Redesigning a minibinder against a flagellar protein

The target was a flagellar protein from Insulibacter thermoxylanivorax, or possibly one domain of it.

Target sequence: MIGSLLPAIGQMITLQVISADEREASLTFKSRLADEDEQSLWIEAPFDNQGQLKQLYKGNALSISYVTSGVKFYFSTHVTAERKENGIILFAIEKPAQDDITKVQRRAFLRVKAQLEVAATLAGNRRLLAVTEDISGGGLSMIADRDIGLRAGDPLECWVLLPFRNGKIEHIPLKGTVVRSENRDQGPFITIKYTQISEADRQKIVQYCFDRQLELRKT

Starting minibinder: SVMAELLALIEEATRLVREGRFDEYEAVRDRFKEVVEENYNPKTRKDIREALGMMLDVNIAYEAAKAQ

All structures and binding effects described here were predicted from computer-built models, and none was measured.

The first design changed the starting binder, which served as the baseline, with I60D. Ile60, in the third helix, had rested against the target's Thr121 and Glu157. The variant behaved in the model as a binder about equivalent to the baseline, and the change was set aside. Asp60 put a negative charge near Glu157, but new contacts from the binder's second helix to the target's Trp159 and His171 may have offset this.

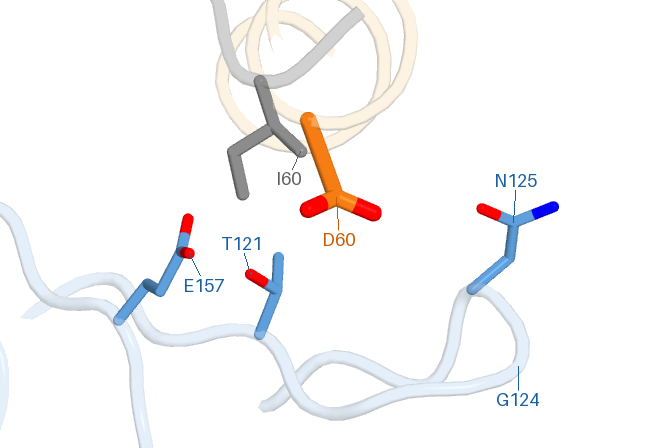
I60D near the target's Thr121 and Glu157, with the old side chain in gray, the new one in orange and target residues in blue. Each close-up shows one of several predicted models, with close polar atoms joined by dashes; some don't hold up in repeat predictions, and the text doesn't count them.

E37I replaced a glutamate in the second helix that lay against the target's Ile169. Its predicted effect was to reduce binding, so Glu37 stayed. The variant could not be placed reliably on the target, which left no contacts to explain the loss.

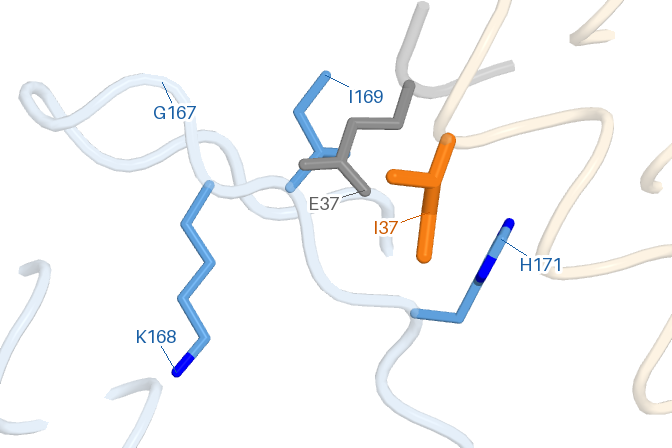
E37I with the target's Lys168, Ile169 and His171.

E37K reversed the charge at the same position beside the target's Ile169. The modelled interaction was essentially unaffected, and the baseline stood. Lys37 still touched Ile169, although the binder's Tyr40 lost its hydrogen bond to the target's Glu117. Glutamate and lysine are both long, flexible and polar at the tip, which may matter more here than the sign of the charge.

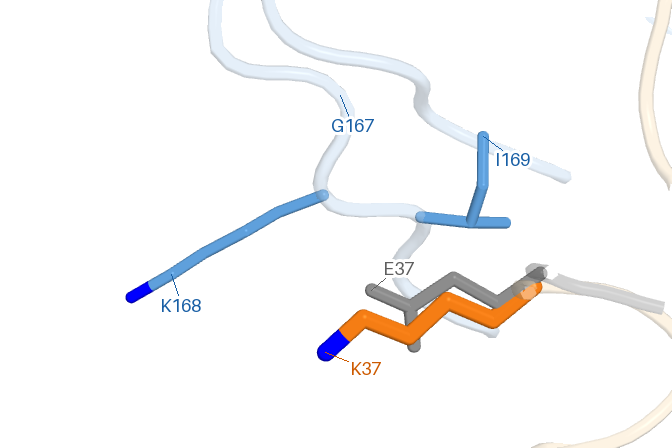
E37K with the target's Gly167, Lys168 and Ile169.

R45H altered the third helix, where Arg45 lay against the target's Glu117 and formed a salt bridge with it. The variant's affinity was estimated to be close to that of the baseline, and Arg45 was retained. His45 made no consistent contact with the target. The binder's Arg49 also paired with Glu117, which probably made one bridge dispensable.

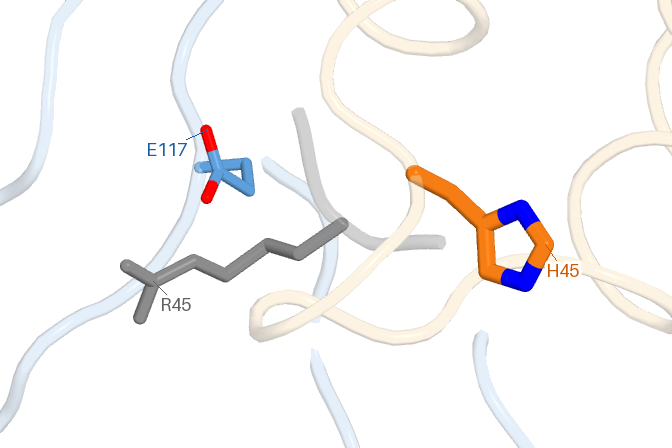
R45H beside the target's Glu117.

Y40R fell in the loop between the second and third helices. Tyr40 had hydrogen-bonded to the target's Glu117 and packed against both it and Leu161. Against the target, the variant showed a predicted loss in affinity and was discarded. Arg40 formed a salt bridge with Glu117 but no longer covered Leu161, and the binder's Val36 and Leu52 each lost a contact. A charge pair apparently could not replace the packing of an aromatic ring.

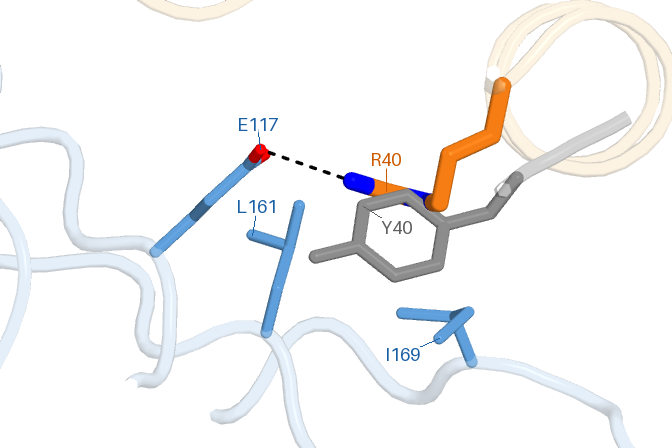
Y40R with the target's Glu117, Leu161 and Ile169.

L52V shortened a third-helix side chain that touched the target's Ala119 and Trp159. With this change, predicted binding held steady, and Leu52 remained. Val52 kept Trp159 but no longer reached Ala119, while the binder's Val36 came away from the target's Leu161. In this baseline, those lost contacts seemed to cost little.

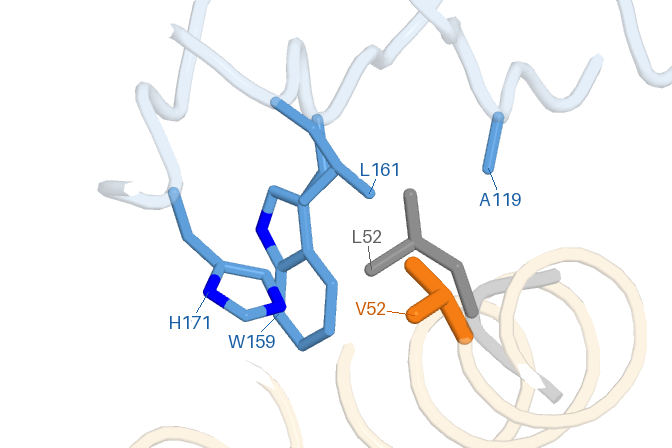
L52V with the target's Ala119, Trp159, Leu161 and His171.

D57E lengthened an acidic side chain in the third helix. Asp57 had made a hydrogen bond to the target's Thr121 and a salt bridge with Arg127. The variant behaved as an improved binder in the prediction and became the baseline. Glu57 gave up the hydrogen bond, kept the bridge and now packed against Arg127, while the binder's Arg49 reached the target's Val131. The extra methylene probably let the side chain fit better along the arginine.

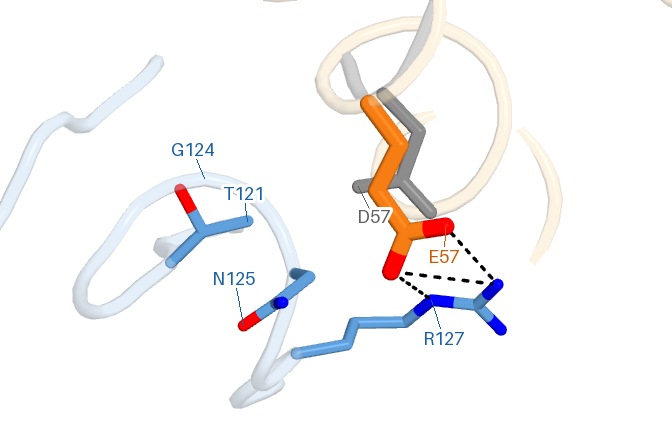
D57E with the target's Thr121, Asn125 and Arg127.

K33M removed a charge from the second helix, where Lys33 leaned on the target's His171. What it did to computed binding was reduce it, and the change was dropped. Met33 touched Trp159 as well as His171, but the binder's Val36 lost His171 and its Arg49 lost the target's Val131. The added hydrophobic contact may have come at the expense of the neighboring fit.

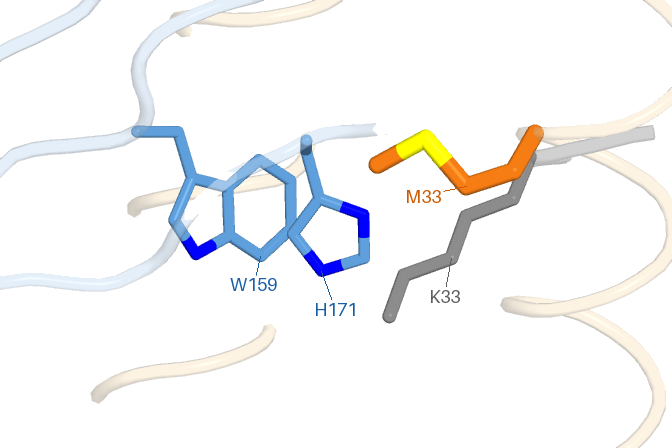
K33M with the target's Trp159 and His171.

E63K reversed a charge late in the third helix, where Glu63 sat close to the target's similarly charged Glu157. The predicted interaction benefited, and the change joined D57E in the baseline. Lys63 formed a salt bridge with Glu157, and the binder's Glu37 gained contact with the target's Lys168. Relief of the repulsion between two acids was a likely source of the gain.

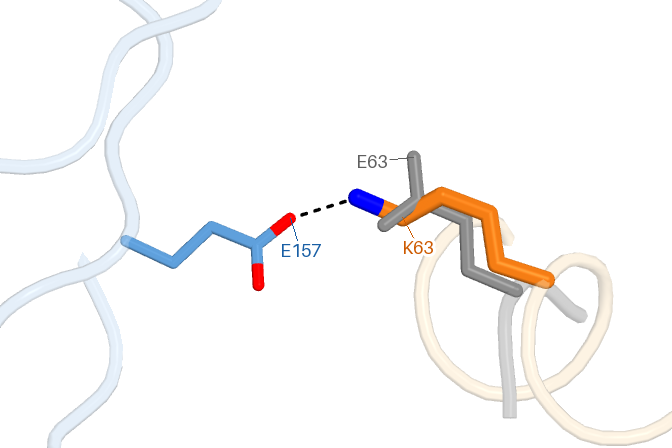
E63K beside the target's Glu157.

F32Y added a hydroxyl group to a second-helix ring that only grazed the target's His171. The variant's affinity was estimated to be far higher than that of the baseline, so this change was carried forward too. Tyr32 hydrogen-bonded to His171 and packed against it, and the binder's Leu52 gained contacts with the target's Glu117 and Val118. The hydroxyl appeared to turn a marginal contact into an anchor, perhaps seating the rest of the binder more closely.

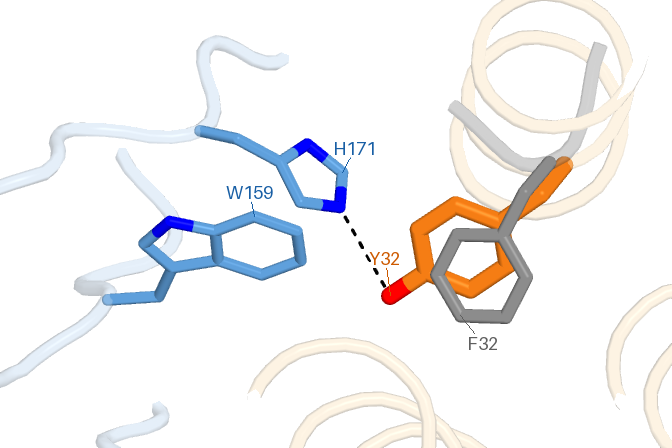
F32Y with the target's Trp159 and His171.

K63Y put a neutral ring in place of the lysine that paired with the target's Glu157. The prediction was no real change in affinity, and Lys63 stayed. Tyr63 found no lasting partner on the target. Since the bridge could go at so little cost, the earlier gain at this position probably came mainly from removing the glutamate.

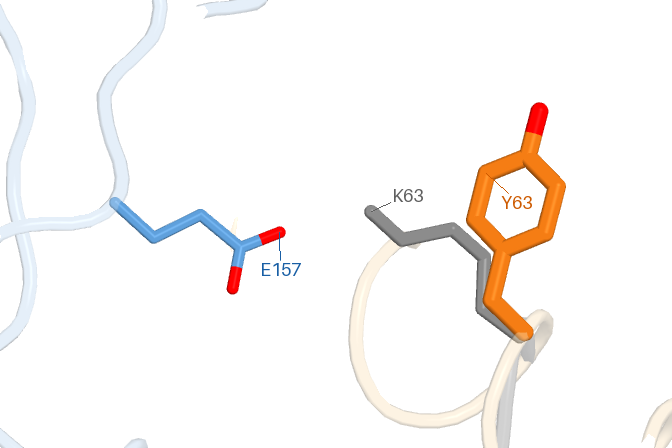
K63Y beside the target's Glu157.

E57R reversed the charge of the glutamate bridged to the target's Arg127. With it, modelled binding stayed about level, and the baseline kept Glu57. Arg57 packed against Arg127 despite their like charges. Arginines can stack on one another, and the result suggested that reach mattered more than charge here, since aspartate had been the least favored of the three residues tried.

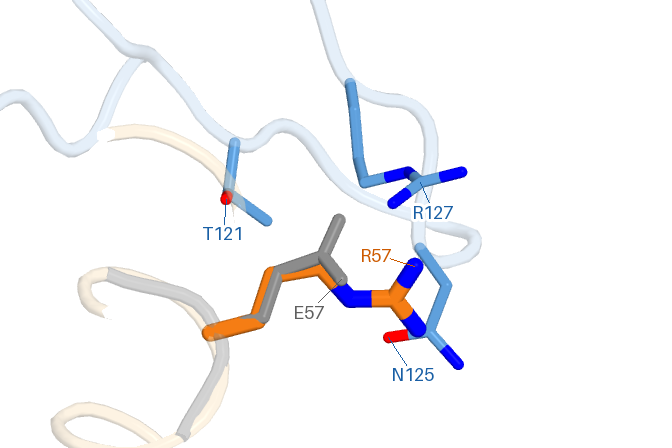
E57R with the target's Thr121, Asn125 and Arg127.

Y40D returned to the loop tyrosine, which in this baseline hydrogen-bonded to the target's Glu117 and lay against Glu117 and Ile169. The variant behaved as a severely compromised binder in the model and was rejected. Asp40 touched only Ile169. The binder's Arg45 also lost a hydrogen bond to the backbone of the target's Gln115, and its Glu50 left the target's Leu129. Like arginine, aspartate lacked the ring, and it probably did further harm by bringing a negative charge toward Glu117.

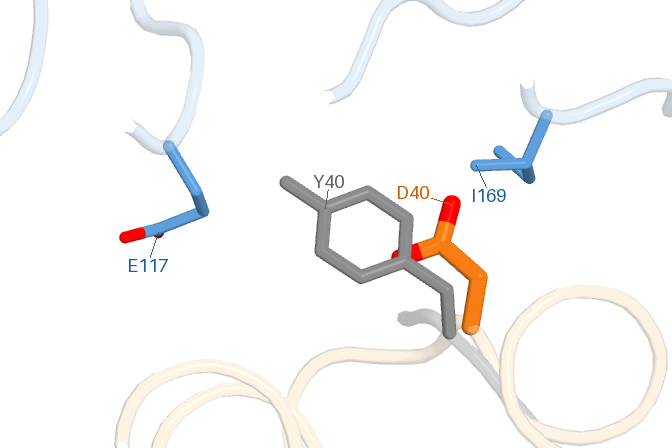
Y40D with the target's Glu117 and Ile169.

E50F offered an aromatic ring in the third helix, where Glu50 rested on the target's Leu129. Relative to the baseline, it did essentially nothing to predicted binding and was not kept. Phe50 merely brushed the target's Arg127 and Leu129, so the ring probably buried too little surface to help.

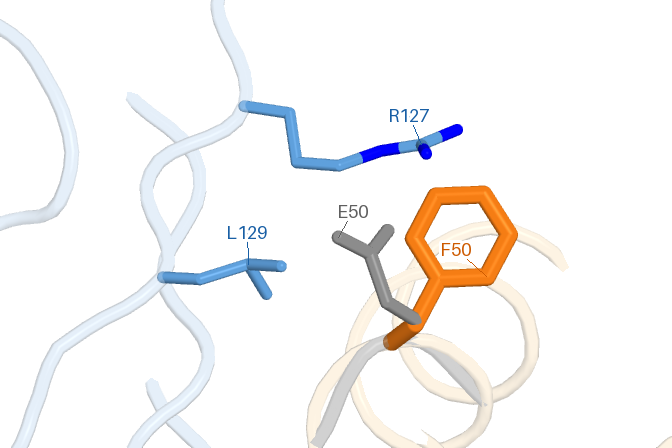
E50F with the target's Arg127 and Leu129.

M55F exchanged one hydrophobic residue for another in the third helix, where Met55 packed against the target's Trp159. The computed interaction was largely unaffected, and Met55 remained. Phe55 met the same tryptophan and nothing more, suggesting that either nonpolar side chain could cover it adequately.

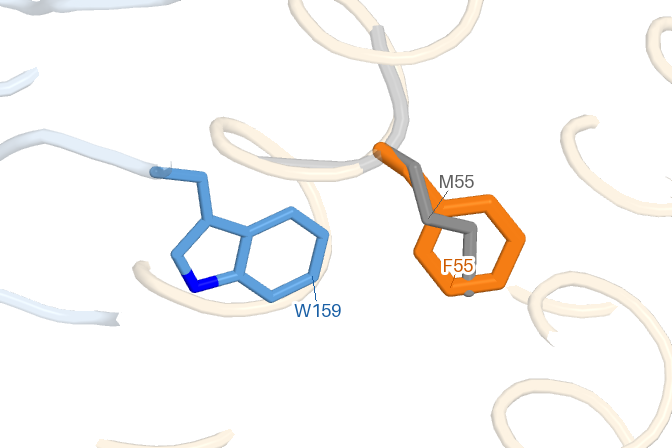
M55F beside the target's Trp159.

L52I moved the branch point of a side chain that by now touched the target's Glu117, Val118, Ala119, Trp159 and Leu161. The variant's affinity was estimated to be far lower than that of the baseline, and Leu52 was kept. Ile52 lost Glu117 and Val118, while the binder's Tyr32 gained a contact with Trp159. Branching near the backbone could not be the whole explanation, because valine shares that shape and had been tolerated. However, valine was tried before Leu52 acquired these two contacts, so the site may have become more selective as the fit tightened.

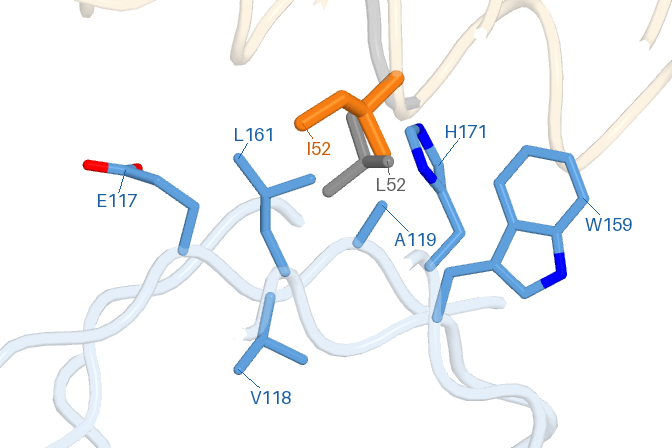
L52I with the target's Glu117, Val118, Ala119, Trp159 and Leu161.

The best design overall combined D57E, E63K and F32Y. It had a confidently modelled interface and was predicted to bind far better than the starting minibinder.

Final sequence: SVMAELLALIEEATRLVREGRFDEYEAVRDRYKEVVEENYNPKTRKDIREALGMMLEVNIAYKAAKAQ

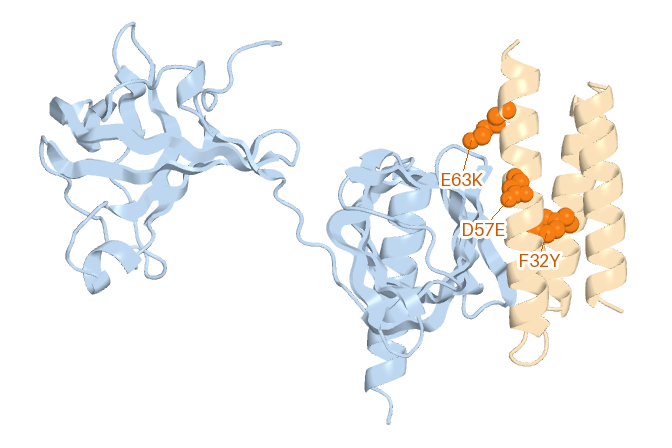
The final complex, with the target in pale blue, the binder in pale orange and the side chains that differ from the start as orange spheres.

For this target, the predictions favored a binder that covers the nonpolar patch around Ala119, Trp159 and Leu161 and anchors itself to polar groups nearby. Tyrosine was preferred at binder position 32, against the target's His171, and at position 40, against its Glu117, in each case combining packing with a hydrogen bond. Leucine at 52 fitted the center of the patch, and methionine or phenylalanine served at 55. The binder's Val36, Leu56 and Asn59 also lined this surface, but were never varied.

Around that core, the models preferred long, polar side chains: lysine at binder position 33, glutamate or lysine at 37, and glutamate or arginine at 57, facing the target's Arg127. Position 63, opposite the target's Glu157, did better with lysine or tyrosine than with an acid. Positions 45, 50 and 60 each tolerated the one substitution tried, and individual salt bridges often appeared expendable. The predictions argued against a charged replacement for the binder's Tyr40, isoleucine at 52 in the improved interface, and the hydrophobic substitutions tried at 33 and 37.